# Side-chain replacements in a minibinder against a LAGLIDADG protein

The binder covered a stretch of β-strands and the loops around them on the homing endonuclease LAGLIDADG domain-containing protein from Methylophaga. This surface was largely polar and rich in arginine, lysine and histidine, with a few hydrophobic side chains among them.

Target sequence: MLMEYRDIDLAWTAGFIDGEGCLHIMKQKYKLASTGEIKYTHTVRLHIVQNNLEVLEHIRDTLGIHANIHKIKRSIETNRQCYTLNYNSSHAYKAIKLIEPYLVRKRPEARAILDFWKLGKLEMRTGRKPLPTEIWDIREWWYRKLQRMK

Starting design, a helical minibinder of 94 residues: GEEEREKIRLMLLDVMPKLFTLFVQENAAPGATDEEVQEFLDSYDEEGIADYLLANRDQFVRFVELNDVEELLDGVTIDDPEELLDKIVEAVKQ

Folding the sequences together gives this model.
């Protein structure tokens, strides 16, 4: 069976992410001003570090999902400028979903993140209203599971 | 009315720490650990948050456009990201 051109680019991108990428669930706290109550948010992050900007731009073009590319501090040992391509939240989810079938080394982490997103109902957004306890428990369980896989 | 404006102001003050957290998470440096990001967030009070968002106006406007933050505003309609930022600053600095 002939591989489609897009499949080749996605497989190459996944191979790059297997080697150079990081995908995880972030958890951060904030304080609700009116009550002083501590709240938490979970989200998804995918980032790829590379000294070659054109590689990161090619990955972004292949994925077709907008994301920022940031300069980061040069490595002291190599003296090379490094860049990071950062995907967050729904954009990270979409990117991971595209590459998951082609990942090898990080496929279990990618699968966990996809399950986290779906079962944790990450599309559900709330302002000051509390997240249903069941949903928060699901998100926290997957967060801790992914932490154990690292 | 005046009551409606005060209600919006109080809502913005309550939601602002969450917005700040989400915005910083989107722009966190790749080398920063989750603990380092948390320490950064914890170093800002309400006025500091407003100043940070102003200093990063273009990024914040893009964040609002890309992340559909209307649900985070408890259904209050503020269609213009520039207006949202202005109202946050006004809410903090009165």
């Amino acid at each position: 069976m002939l591989m489609e051109y897009r499949d080749i680019d996605l497989a190459w991108t996944a191979g790059f992410i297997d080697g150079e990428g990081c995908l995880h669930i972030m958890k951060q706290k904030y304080k609700l001003a009116s009550t002083g109550e501590i709240k938490y948010t979970h989200t998804v992050r995918l980032h790829i570090v590379q000294n070659n900007l054109e590689v990161l731009e090619h990955i972004r073009d292949t994925l077709g999902i907008h994301a920022n590319i940031h300069k980061i501090k040069r490595s002291i040992e190599t003296n090379r400028q490094c860049y990071t391509l950062n995907y967050n939240s729904s954009h990270a989810y979409k990117a991971i979903k595209l590459i998951e079938p082609y990942l090898v080394r990080k496929r279990p982490e990618a699968r966990a993140i996809l399950d986290f997103w779906k079962l944790g109902k990450l599309e559900m957004r709330t302002g000051r209203k509390p997240l249903p306890t069941e949903i928060w428990d699901i998100r926290e369980w997957w967060y801790r599971k992914l932490q154990r896989m690292k | 009315g005046e009551e409606e404006r005060e209600k919006i102001r109080l809502m913005l003050l309550d939601v602002m720490p969450k917005l700040f957290t989400l915005f910083v998470q989107e722009n966190a440096a790749p080398g920063a650990t989750d603990e380092e990001v948390q320490e950064f967030l914890d170093s800002y009070d309400e006025e500091g948050i407003a100043d940070y968002l102003l200093a990063n106006r273009d990024q914040f406007v893009r964040f609002v456009e890309l992340n559909d933050v209307e649900e985070l505003l408890d259904g209050v309609t503020i269609d213009d990201p520039e207006e949202l930022l202005d109202k946050i600053v006004e809410a903090v600095k009165q």

The binder's first two helices lay against the target strand carrying Met26, Gln28 and Tyr30, while a loop after its third helix reached the target's Arg125 and Arg128. All structures and effects on binding came from predicting and scoring the complex, with nothing measured. Each candidate was made from the best design so far and compared with it. Residues belong to the binder unless identified as the target's.

## 1. Glu71 to Asp

Replacing Glu71 with Asp was predicted to be very harmful. The glutamate, in the loop after the third helix, had rested against the target's Arg125, whereas the candidate could not be placed reliably. Aspartate keeps the charge but is one methylene shorter, so the lost reach may have mattered in the loop as it then stood.

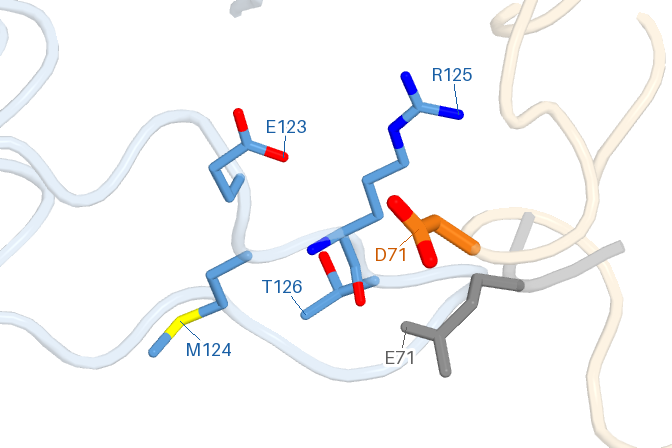
Glu71 (gray) to Asp (orange), laid onto the earlier design's pose, with the target's Glu123, Met124, Arg125 and Thr126 in blue. In every panel, a dashed line is a polar contact in that particular model; the description keeps to bonds found in a majority of the models.

## 2. Leu41 to Ile

The candidate with Leu41 changed to Ile scored far below the starting design. Leu41, in the second helix, had packed against the target's Gln28, and no dependable binding arrangement emerged with isoleucine. The two side chains are similarly hydrophobic, which suggested a problem of shape: isoleucine branches closer to the backbone and suits a helix somewhat less well.

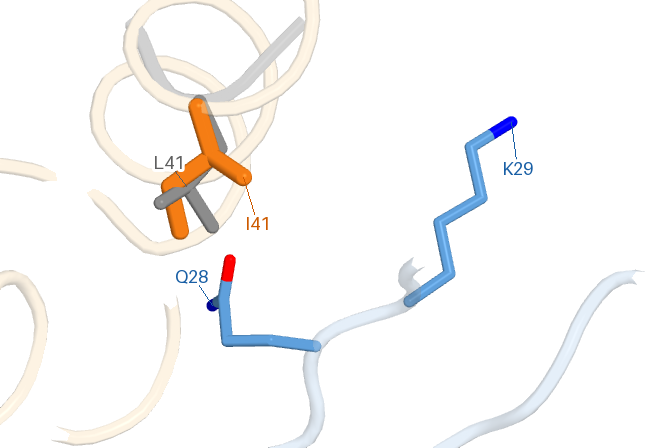
Leu41 to Ile, superposed on the earlier design's pose, beside the target's Gln28 and Lys29.

## 3. Glu71 to Gly

Glu71 to Gly was computed to be strongly unfavorable. It removed the side chain that had met the target's Arg125 and left the binder's position uncertain. Losing an acid beside a basic loop, or loosening the backbone, could each have contributed. The starting design remained the best so far.

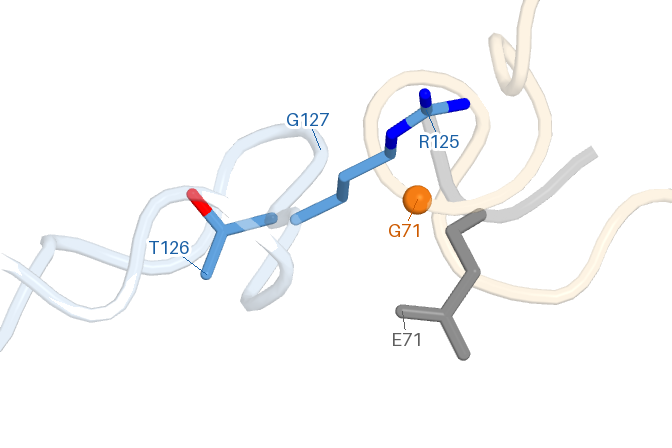
Glu71 to Gly, laid onto the earlier design's pose, near the target's Arg125, Thr126 and Gly127.

## 4. Leu13 to Lys

With Leu13 replaced by Lys, the candidate came out ahead in the prediction. Both side chains at this first-helix position only grazed the target's Ala33, although elsewhere Leu72 gained packing against the target's Arg125. The local contacts did not explain the gain; lysine may simply have suited a position at the rim of the interface. Lys13 was carried forward.

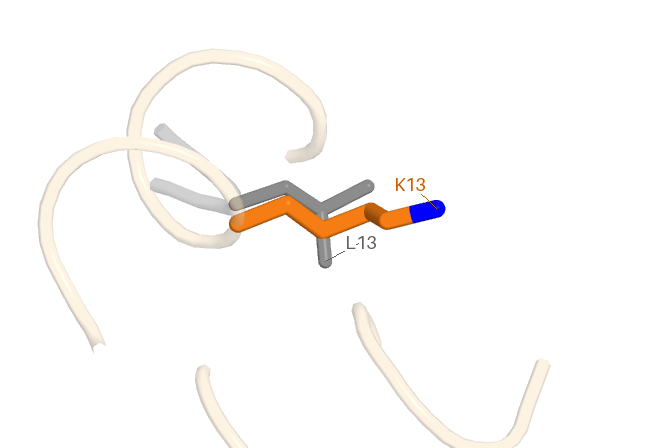
Leu13 to Lys, with no target residue near enough to be drawn.

## 5. Lys18 to Ala

Changing Lys18 to Ala was predicted to destabilize the complex. Either residue lay against the target's Tyr30 from the first helix, but with alanine the binder shifted. Pro17 moved from the target's Tyr30 to its Ala33, and Gln25 lost its packing against the target's Gln28 and Thr43. New contacts from Asp14 and Leu22 apparently did not compensate, and the candidate was set aside.

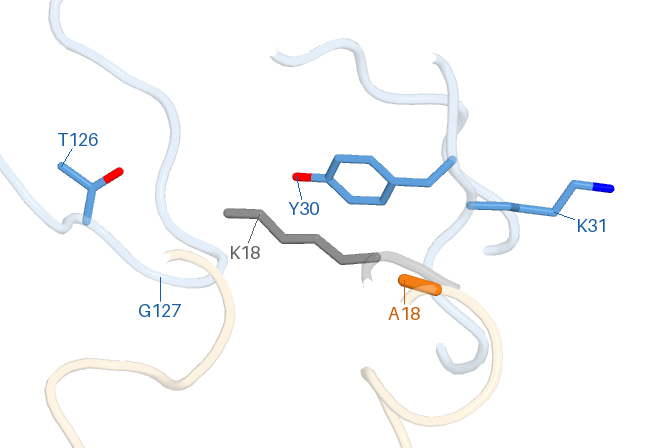
Lys18 to Ala, with the target's Tyr30, Lys31, Thr126 and Gly127.

## 6. Glu26 to Leu

Glu26 to Leu fell far behind the best design so far in the prediction. Near the end of the first helix, the glutamate had contacted the target's Asn88; the leucine candidate gave no trustworthy model of the complex. A hydrocarbon side chain was probably a poor match for this polar patch, where the target's nearby Arg45 would be expected to favor an acid.

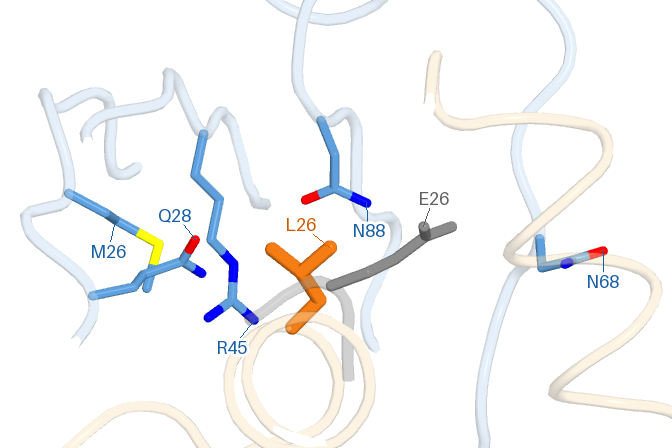
Glu26 to Leu, among the target's Met26, Gln28, Arg45, Asn68 and Asn88.

## 7. Leu41 to Ile

Leu41 to Ile, now in the design carrying Lys13, was computed to be highly unfavorable. Leucine had still been packed against the target's Gln28, and isoleucine again left the binding mode unresolved. The same result in two backgrounds strengthened the inference that leucine's shape mattered.

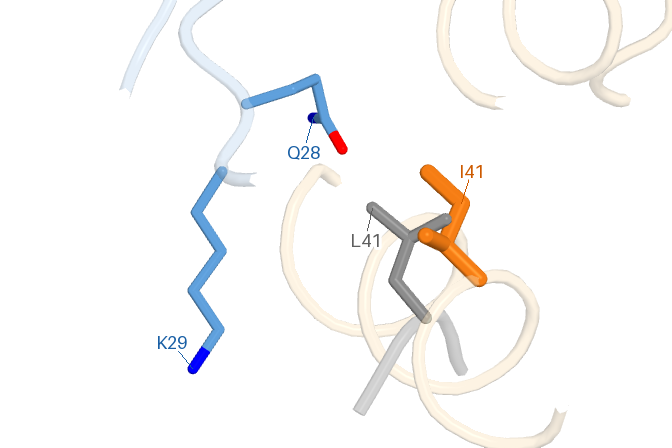
Leu41 to Ile, next to the target's Gln28 and Lys29.

## 8. Gln25 to Ser

Replacing Gln25 with Ser was predicted to destabilize the complex severely. From the first helix, glutamine had packed against the target's Met26, Gln28 and Thr43 and hydrogen-bonded to that same Gln28. With serine, the binder had no convincing placement. Serine can form hydrogen bonds too, but was probably too short to span these strand residues.

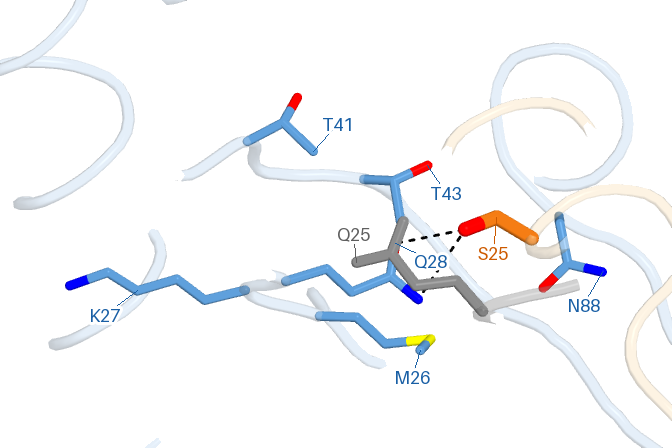
Gln25 to Ser, with target residues including Met26, Gln28, Thr43 and Asn88.

## 9. Lys18 to Ala and Leu72 to Glu

Together, Lys18 to Ala and Leu72 to Glu scored far above the best design so far. Ala18 kept the contact with the target's Tyr30. In the loop, Leu72 had lain against the target's Arg125 and Gly127, whereas Glu72 hydrogen-bonded to the target's Ser89. The binder shifted, gaining hydrogen bonds from the Gln25 backbone to the target's Arg45 and from Glu26 to the target's His70. Some contacts were given up, including the bond from Asp74 to the backbone of the target's Arg128.

Ala18 alone had been unfavorable in the same background, so adding Glu72 made the difference, plausibly by offering a long acidic side chain to a polar, basic region. Glu72 was not tried alone, which left open whether it needed Ala18. Both replacements were carried forward.

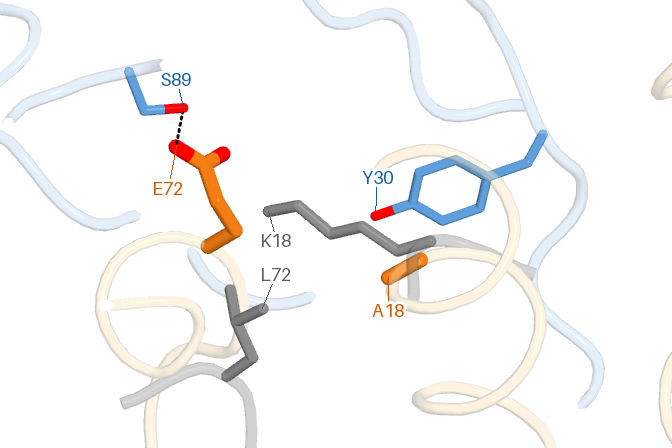
Leu72 to Glu and Lys18 to Ala, with the old binder laid onto the new pose, beside the target's Tyr30 and Ser89.

## 10. Gln25 to Leu

Gln25 to Leu was predicted to do substantial harm. Leucine kept the packing against the target's Met26 and also touched its Arg45 and Asn88, with the backbone hydrogen bond moving from that arginine to the asparagine. However, it could not make glutamine's hydrogen bond to the target's Gln28, and Glu26 lost its bond to the target's Asn88. Taken with the serine result, this suggested that the position needed both length and a polar tip.

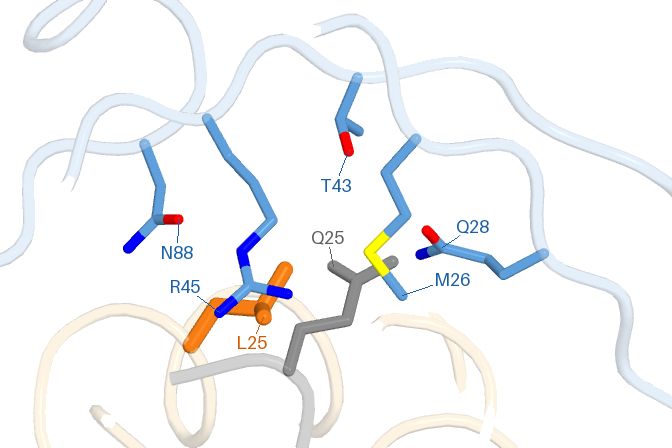
Gln25 to Leu, facing the target's Met26, Gln28, Thr43, Arg45 and Asn88.

## 11. Glu72 to Asp

Shortening Glu72 to Asp put the candidate far behind in the prediction. The hydrogen bond to the target's Ser89 gave way to a salt bridge with its Arg125. Farther off, Gln25 lost its hydrogen bond to the target's Gln28, and Glu26 its packing against the target's His70. The salt bridge and other new contacts apparently counted for less than those lost, so Glu72 stayed.

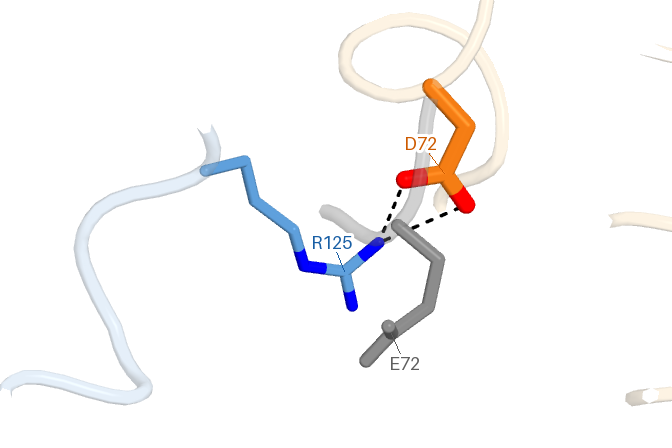
Glu72 to Asp, with the old binder laid onto the new pose, beside the target's Arg125.

## 12. Asn27 to Gln and Val37 to Ser

The combination of Asn27 to Gln and Val37 to Ser was computed to be very unfavorable. Position 27, in the first helix, made only glancing contact with the target before and after. Val37, in the second helix, had packed against the target's Gln28, which serine merely brushed. Hydrogen bonds from Gln25 to the target's Gln28 and from Glu26 to its Asn88 also disappeared. Lost valine packing was a plausible cause, but the two replacements were not tested separately.

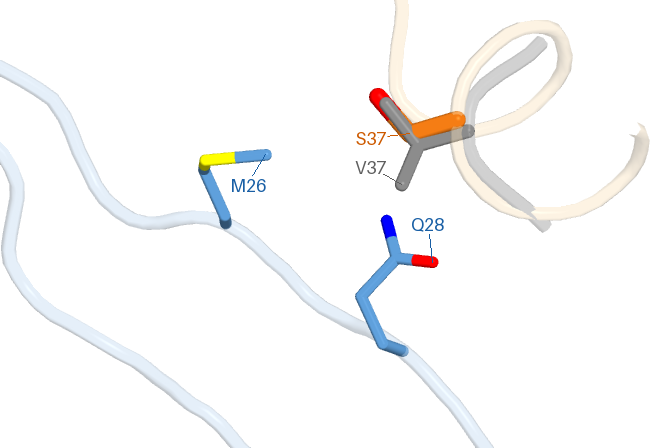
Val37 to Ser, near the target's Met26 and Gln28.

## 13. Leu41 to Tyr

With Tyr in place of Leu41, the candidate scored far below the best design so far. The ring lay against the target's Tyr30 instead of its Gln28. Although Thr21 gained a hydrogen bond to the target's Gln28, Gln25 lost its contacts with the target's Met26, Gln28 and Arg45. The larger side chain seemed to disturb how the helices sat on the strands, consistent with a site fitted to leucine.

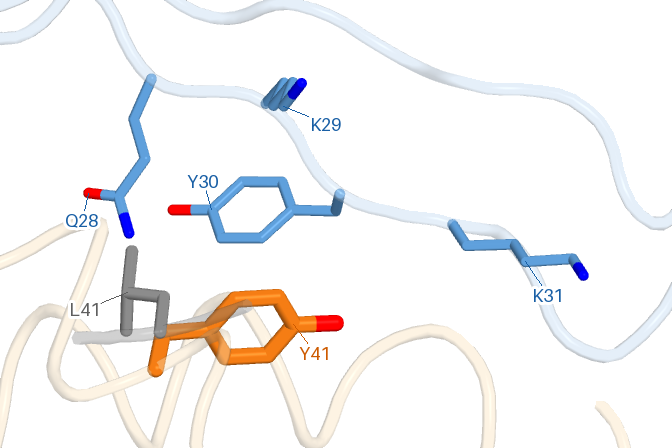
Leu41 to Tyr, along the target's Gln28, Lys29, Tyr30 and Lys31.

## 14. Asp34 to Gln

Asp34 to Gln was predicted to destabilize the complex greatly. Early in the second helix, Asp34 had packed against the target's Met26 and Lys27 and hydrogen-bonded to the target's Lys27 backbone and Tyr143, while its own backbone bonded to the target's Gln28. The glutamine candidate could not be positioned with confidence. A longer, neutral side chain probably failed to reproduce this compact network.

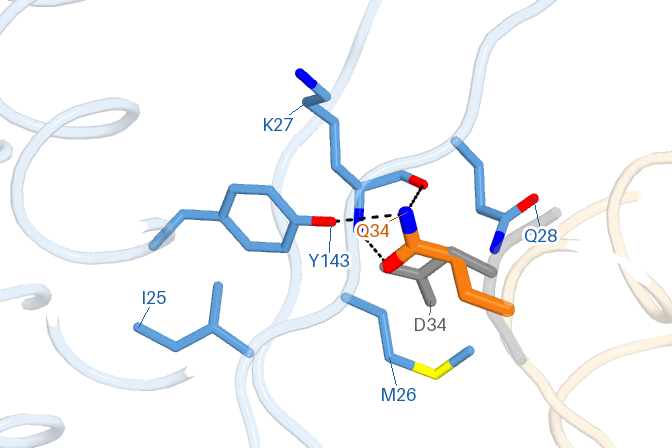
Asp34 to Gln, with the target's Ile25, Met26, Lys27, Gln28 and Tyr143.

## 15. Asp34 to Trp

Exchanging Asp34 for Trp was predicted to be severely harmful, and no reliable complex emerged. Tryptophan is bulky and lacks the carboxylate that had accepted hydrogen bonds from the target's Lys27 backbone and Tyr143. Both replacements here pointed to a need for a small hydrogen-bond acceptor, perhaps a charged one.

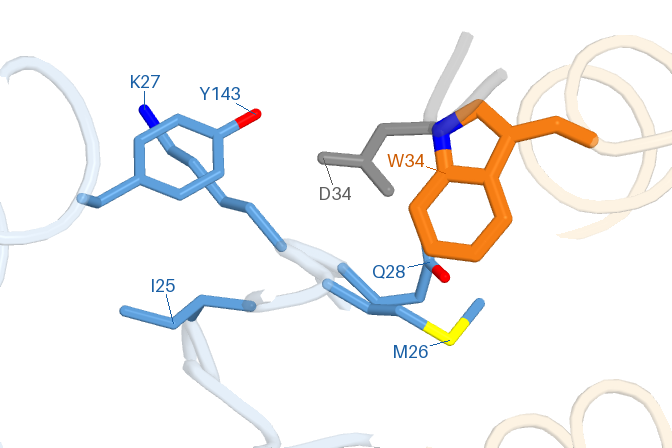
Asp34 to Trp, laid onto the earlier design's pose, by the target's Ile25 through Gln28 and Tyr143.

## 16. Gln25 to Ser

Gln25 to Ser, this time alongside Ala18 and Glu72, came out far behind in the prediction. Glutamine had touched the target's Met26, hydrogen-bonded to its Gln28 and made a backbone bond to its Arg45. Serine once more left the binder without a credible placement, suggesting that glutamine's reach still mattered after the binder had shifted.

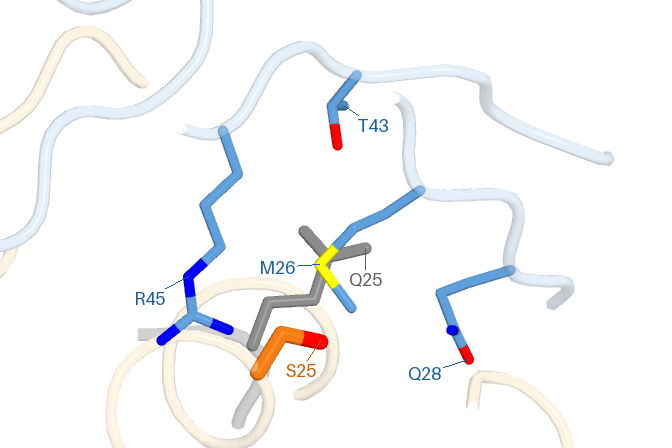
Gln25 to Ser, opposite the target's Met26, Gln28, Thr43 and Arg45.

## 17. Glu71 to Asp

Glu71 to Asp, in the design carrying Lys13, Ala18 and Glu72, was predicted to be helpful and was kept. Glutamate had hydrogen-bonded to the target's Ser90 and leaned on its Arg125. Aspartate retained the arginine contact and bonded instead to the backbone of the target's Thr126 and Gly127. Asp68 took over the bond to the target's Ser90, while Leu66 gained packing against the target's His66 and a backbone bond to its His91.

The same replacement had been strongly unfavorable in the starting design. The intervening changes, perhaps especially the neighboring Glu72, may have positioned the loop so that a shorter acid could meet the target's backbone.

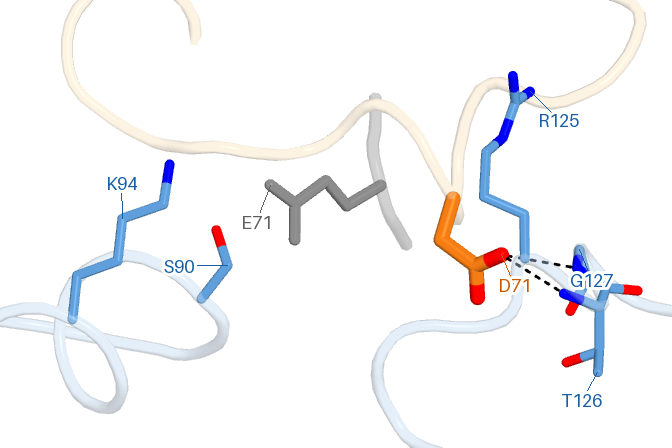
Glu71 to Asp, with the target's Ser90, Lys94, Arg125, Thr126 and Gly127.

## The best design and what the target favored

Candidate 17 was the best overall and scored far above the start. It carried Leu13 to Lys, Lys18 to Ala, Glu71 to Asp and Leu72 to Glu.

Final sequence: GEEEREKIRLMLKDVMPALFTLFVQENAAPGATDEEVQEFLDSYDEEGIADYLLANRDQFVRFVELNDVEDELDGVTIDDPEELLDKIVEAVKQ

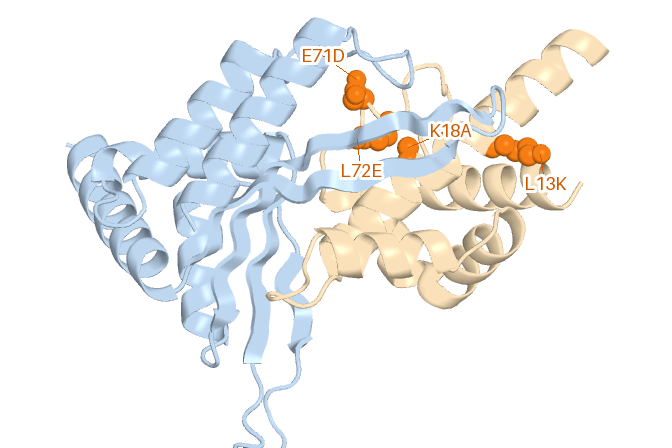
The whole final complex, with the target in pale blue, the binder in pale orange and the side chains that differ from the start as orange spheres.

Along the target's strands, the predictions favored a close fit around the target's Gln28: a long, polar glutamine at binder position 25, a compact aspartate at 34 and leucine at 41, probably supported by valine at 37. They also favored glutamate at 26, which in the final model hydrogen-bonded to the target's His70 and Asn88. Asp14 and Pro30 contacted the target's Ser34 loop and His47 strand, respectively, but were never varied. At the rim, lysine was preferred to leucine at 13, while alanine at 18 came out ahead only in company with Glu72.

Facing the target's basic loop from Arg125 to Arg128, the predictions favored acids of particular lengths, with aspartate at 71 once the other replacements were present and glutamate at 72. In the final model Glu72 bonded through its backbone to the target's Arg128, so its earlier bond to the target's Ser89 may not have been its whole contribution. The predictions disfavored shortening Gln25 or Glu72, putting leucine at 25 or 26, enlarging Asp34, reshaping Leu41 and placing glycine at 71.